# Side-chain preferences of a minibinder against a DUF4920 protein

A tyrosine on a short helix, flanked by acidic and small nonpolar residues, was the landmark of the site examined here. It belonged to a DUF4920 domain-containing protein from Bacteroidota, which served as the target for an 82-residue minibinder with three helices. All structures and outcomes described below were computed, and none was measured.

Target sequence: MKKSLFLCFAVAVFASCGDAKKENADPTKPEAPKVDTTLSYFGDTISTDGAVPVAEVMGKMRGLDSLAMKVTGTINGVCQKKGCWMEMDLGNEQSMRVTFKDYAFFVPKDASGKTVYIDGFAYLDTTSVAELRHYAEDAGESKAEIEKITEPEIELSFEARGVIIKK

Starting binder sequence: VLFKFLNAEFLRILRKFRRYFRYFQKKYKKKVKGLPKKKKRRMLRRYYKQMFKRFAKRLKGSPNFKKYYKKLRKYFRKERPV

At the start, binder residues R19, Y20, Y23 and F24, all on helix 1, surrounded that tyrosine, the target's Y135. Binder R19, R22, K26 and K27 paired with acidic target residues, while Y75 and K78 on helix 3 rested on the target's loop residue Y103. Each mutant was made from the best design so far and compared with it.

## Helix 1 and the surrounding scaffold

In the R22Y, F24V and E79D mutant, predicted recognition of the target was far poorer. Binder R22 had formed salt bridges with target D125 and E155, and F24 had covered target Y135, D138 and A139. E79, on helix 3, had only grazed the target. The mutant could not be placed reliably, perhaps because it lacked both a complementary charge and a broad aromatic surface.

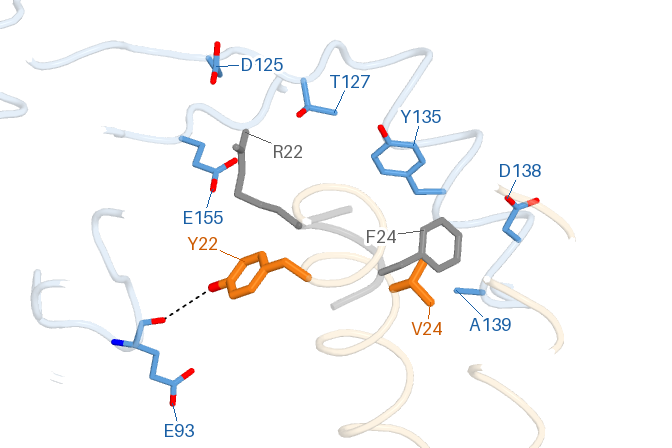
Binder substitutions R22Y and F24V near target D125, Y135, D138 and E155, with old side chains in gray, new ones in orange and target residues in blue. Only one of the repeated predictions is pictured each time, with dashes for its possible hydrogen bonds; only those that persist from model to model count as bonds in the text.

R46Y, A56L and R80K together seemed to diminish predicted affinity sharply. Neither R46 nor A56, on helix 2, had touched the target consistently, and the loop residue R80 had merely lain near the like charge of target K81. No dependable complex emerged, and the old contacts did not explain why.

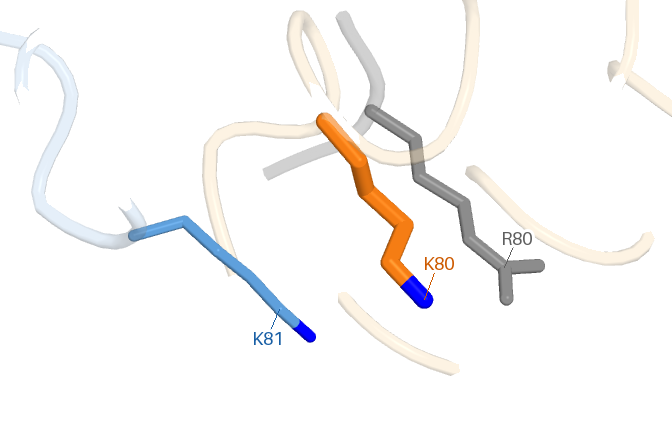
Binder substitution R80K beside target K81.

The modelled affinity conferred by Y23V and F24K trailed that of the starting design by a wide margin. The two aromatic rings had covered the target helix, Y23 at L132, Y135 and A136, and F24 at Y135, D138 and A139. The binding arrangement again became uncertain. A short valine and a charged lysine were probably poor replacements against this partly nonpolar surface.

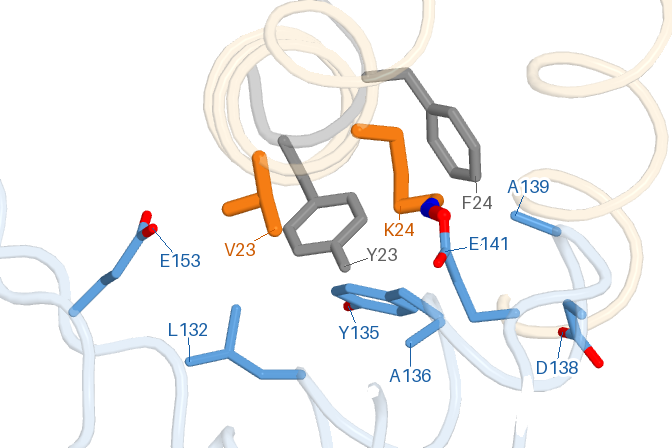
Binder substitutions Y23V and F24K facing target L132, Y135, A136 and A139.

## The binder's ends and the target loops

Carrying K78M and E79Q, the binder was predicted to attach more firmly. On helix 3, K78 had leaned on target Y103, whereas M78 lay against target C84. Q79 settled on target W85, which E79 had only brushed, and binder F3 gained contact with Y103. Uncharged side chains plausibly suited these aromatic and sulfur-containing neighbours. Both substitutions were carried forward.

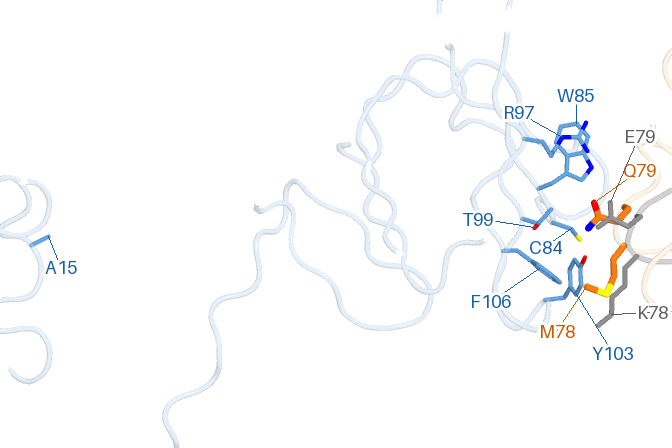
Binder substitutions K78M and E79Q near target C84, W85 and Y103.

Predicted binding improved after F5P, L6F and L11R. None of these positions had engaged the target steadily. Now F6, in the N-terminal loop, lay on target D102 and Y103 and hydrogen-bonded to D102 through its backbone. R11, on helix 1, formed salt bridges with target D102 and E159. P5 made only glancing contact, and binder L2 reached target F106. The added ring and positive charge appeared to match this aromatic, acidic patch, and all three substitutions were kept.

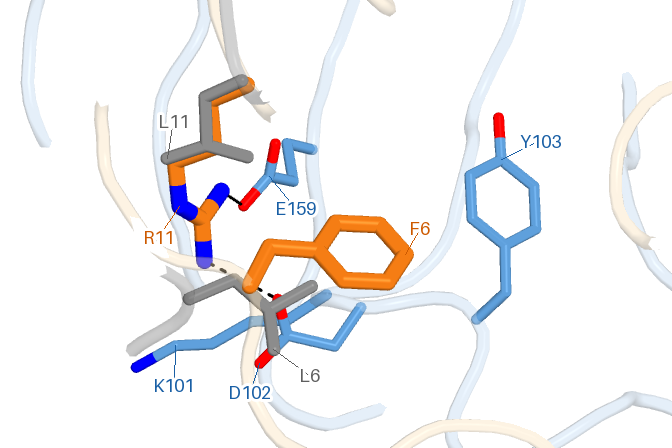
Binder substitutions L6F and L11R near target D102, Y103 and E159, with the old binder laid onto the new pose.

## Between the target's strands and helix

In the R19Y, Y23M and Q79V mutant, modelled recognition was much weaker. Y19 retained contact with target Y135 but gave up the arginine's salt bridges to D125 and E131. M23 no longer reached target L132, and V79, like Q79 in the preceding model, hardly engaged the target. The binder shifted, separating its R22 from target D125 and its L2 and F3 from F106 and Y103. No single substitution could be blamed for so broad a rearrangement.

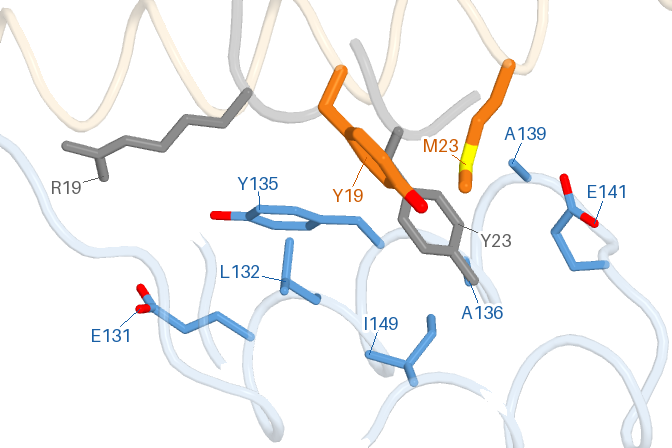
Binder substitutions R19Y and Y23M near target E131, L132, Y135 and A136.

R18N with Y75I appeared to enhance computed affinity. On helix 1, R18 had hydrogen-bonded to target Y103 and Y123, and the shorter N18 kept only the bond to Y103. I75 pressed against Y103, which Y75 had by then scarcely touched. Binder L14 also met that ring, while R22 and Q25 reached target R97, although R19 and R22 gave up some other contacts. Closer enclosure of Y103 may have explained the gain, and this became the best design so far.

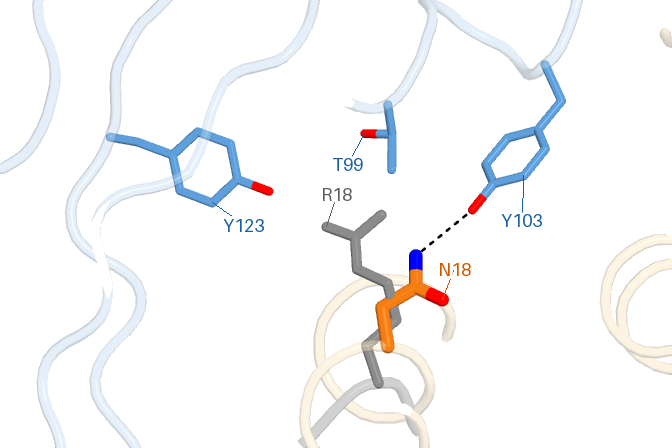
Binder substitution R18N near target Y103 and Y123.

The predicted affinity conferred by L2N, F6Y and R19I fell below that of the best design so far. The polar N2 abandoned target F106, and Y6 held target D102 but left Y103. I19 touched target D125 without the arginine's salt bridges. Binder F3 also lost Y103, and R22 lost its pairing with D125, so the decline may have reflected loosening in several places.

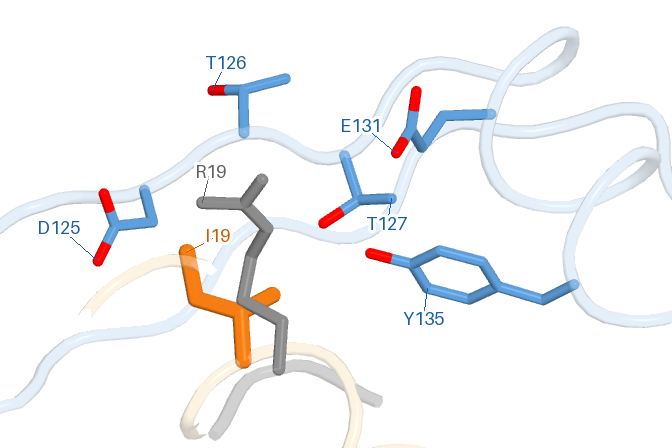
Binder substitution R19I near target D125, T127 and E131.

## The rim of the site

Carrying V1M and K27Y, the binder was expected to attach with about equal firmness. Position 1 stayed clear of the target. Y27 exchanged the lysine's salt bridge with target E141 for packing against it, and still touched A139. Binder R54 gained a salt bridge with target D138. The charge at position 27 thus seemed dispensable, but neither substitution was adopted.

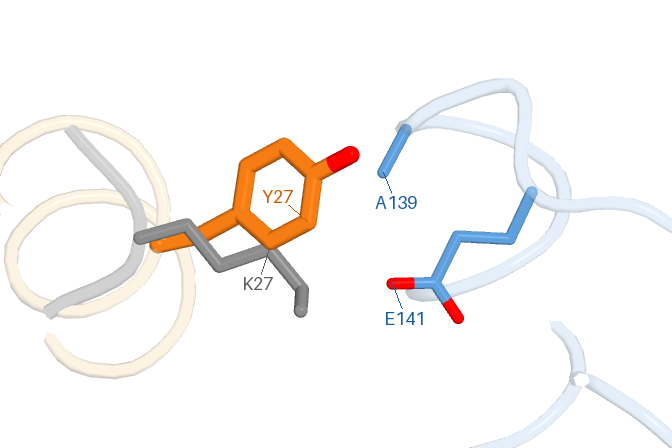
Binder substitution K27Y beside target A139 and E141.

Modelled binding deteriorated after L14M, R22N and R80W. M14 rested on target Y103 as leucine had, and W80 only skimmed target K81. N22 hydrogen-bonded to target R97 but could not replace the arginine's salt bridges to D125 and E155. That loss was a plausible cause, although the backbone of binder V82 also released target K81.

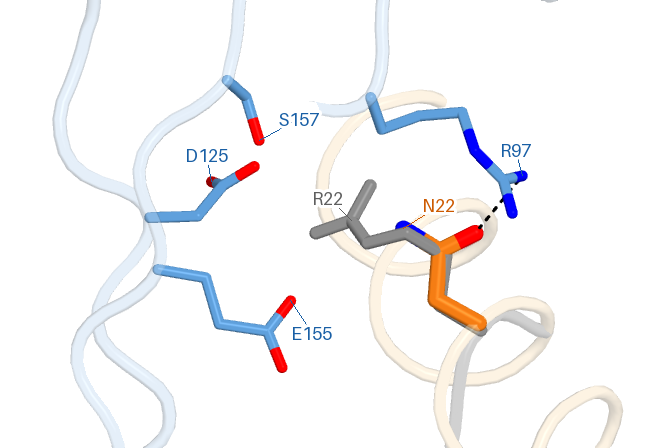
Binder substitution R22N among target R97, D125 and E155.

In the V1M and K26R mutant, predicted recognition was essentially intact. M1 again stayed off the target. K26 had paired with target E155, and the broader charged group of R26 reached both E153 and E155. Binder R15 also gained a hydrogen bond to the backbone of target L124, yet these additions brought no clear advantage.

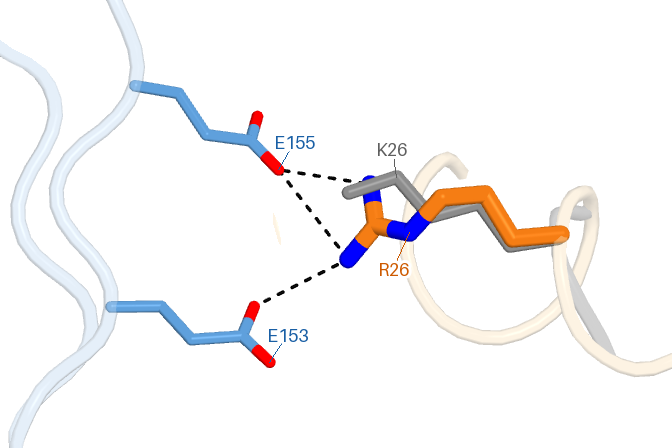
Binder substitution K26R beside target E153 and E155.

K26R combined with R77K likewise seemed to leave computed affinity intact. R26 again bridged both target glutamates, while K77 on helix 3 passed as lightly by target K81 as the arginine had. Either basic residue apparently sufficed at position 26, and neither K26R mutant was carried forward.

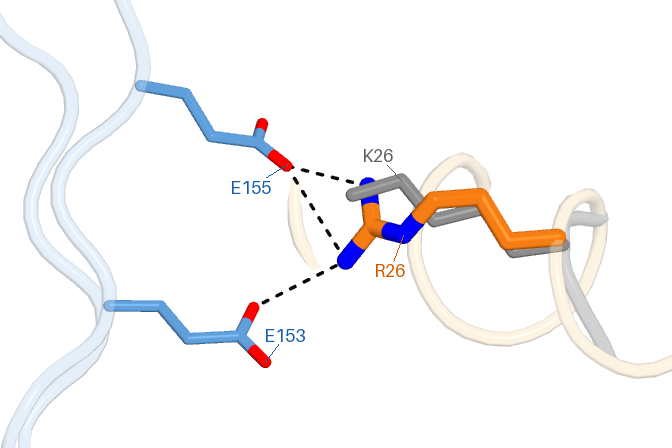
Binder substitution K26R with target E153 and E155.

## Around target D125 and D138

The expected affinity conferred by L2V and R19V roughly equalled that of the best design so far, which was retained. V2 left target F106, and V19 touched target D125 without salt bridges to it or to E131. Binder F6 lost target Y103 and Y20 lost D138, while R54 gained A139. The contacts did not readily explain this tolerance, but it argued that neither L2 nor R19 was indispensable.

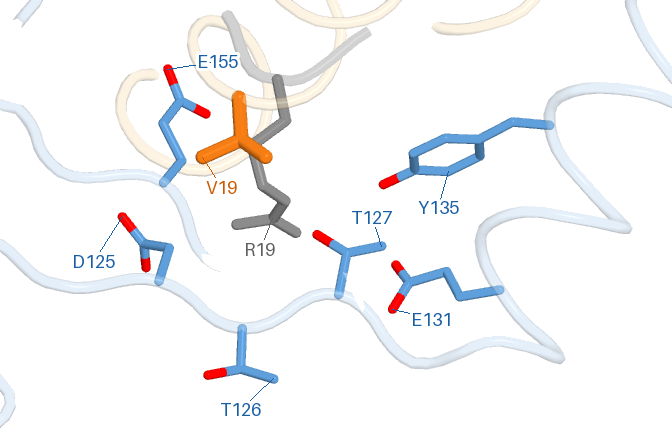
Binder substitution R19V near target D125, T127 and E131.

Carrying Y20W and I75W, the binder was predicted to attach far less firmly. W20 stayed on target Y135 but lost the tyrosine's packing and hydrogen bond with D138. W75 both touched and hydrogen-bonded to target Y103, yet binder L14 and N18 lost their hold on that residue. The bulky indole may have displaced them, though its effect could not be separated from that of W20.

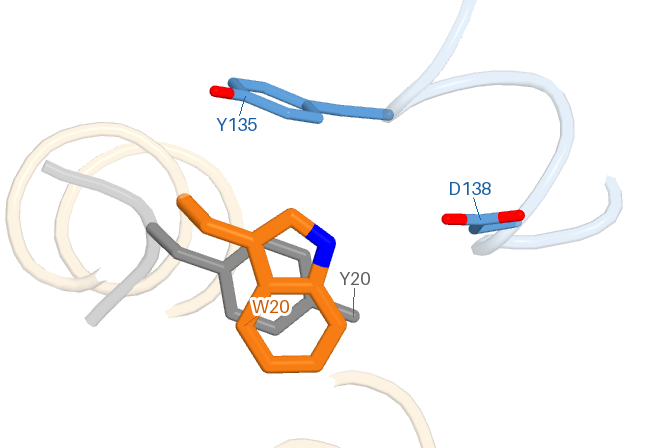
Binder substitution Y20W beside target Y135 and D138.

Computed binding deteriorated greatly after F6V and Y20H. The small V6 gave up the backbone hydrogen bond to target D102 and the packing on D102 and Y103. H20 kept target Y135 but not D138, which binder F24 also left, and R22 lost its salt bridge to target D125. Weakening two separate patches at once may have accounted for the size of the decline.

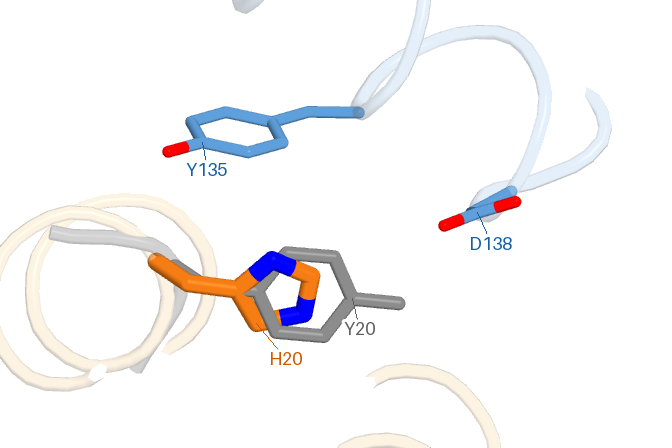
Binder substitution Y20H beside target Y135 and D138.

In the R19Y and R54Y mutant, predicted recognition was poorer. Y19 traded the salt bridges with target D125 and E131 for packing on T127, L132, Y135 and E155 and a hydrogen bond to E153. On helix 2, Y54 lay against target D138 as arginine had. Meanwhile, binder R22 lost target D125, Y23 lost L132 and F6 lost Y103. Since valine had been tolerated at position 19, crowding of neighbours was a likelier explanation than lost charge alone.

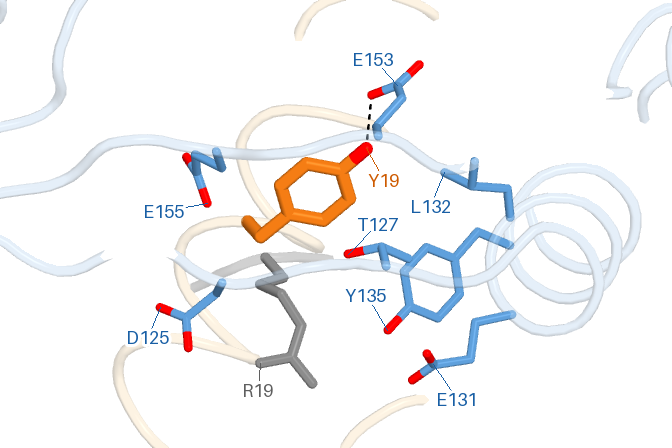
Binder substitution R19Y among target D125, E131, L132, Y135 and E153.

## The interface as a whole

The best design overall carried F5P, L6F, L11R, R18N, Y75I, K78M and E79Q. It was predicted to bind far better than the starting design, and its interface was modelled with confidence.

Final binder sequence: VLFKPFNAEFRRILRKFNRYFRYFQKKYKKKVKGLPKKKKRRMLRRYYKQMFKRFAKRLKGSPNFKKYYKKLRKIFRMQRPV

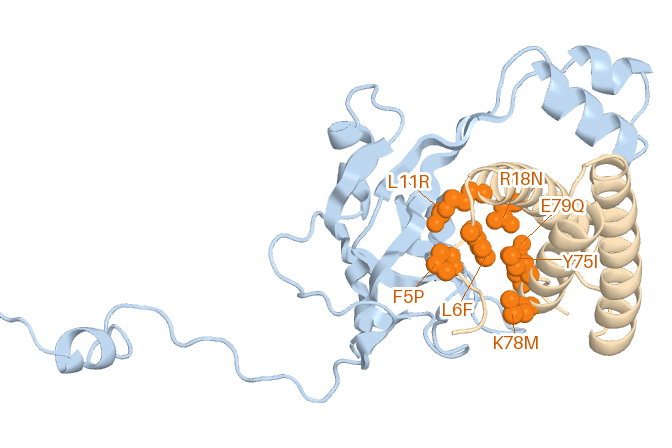
The whole final complex, with the target in pale blue, the binder in pale orange and side chains differing from the start as orange spheres.

Because substitutions came in groups, the preferences of individual positions remained inferences. The predictions favored aromatic binder residues Y20, Y23 and F24 against the target helix around Y135. At the target's Y103 loop, they favored phenylalanine at binder position 6, aliphatic side chains at 14 and 75, and a short hydrogen-bonding residue at 18. Uncharged M78 and Q79 suited the neighbouring surface around target F106 and W85.

Positive charge was favored at binder position 11, facing target D102 and E159, and at 22, facing D125 and E155. Every mutant that lost the pairing of R22 with D125 was predicted to bind less well, whereas positions 1, 2, 26, 27 and 77 tolerated some change. The predictions counselled against removing the aromatic rings at 6, 23 and 24, replacing Y20 or R22, and introducing bulk such as tyrosine at 19 or tryptophan at 75.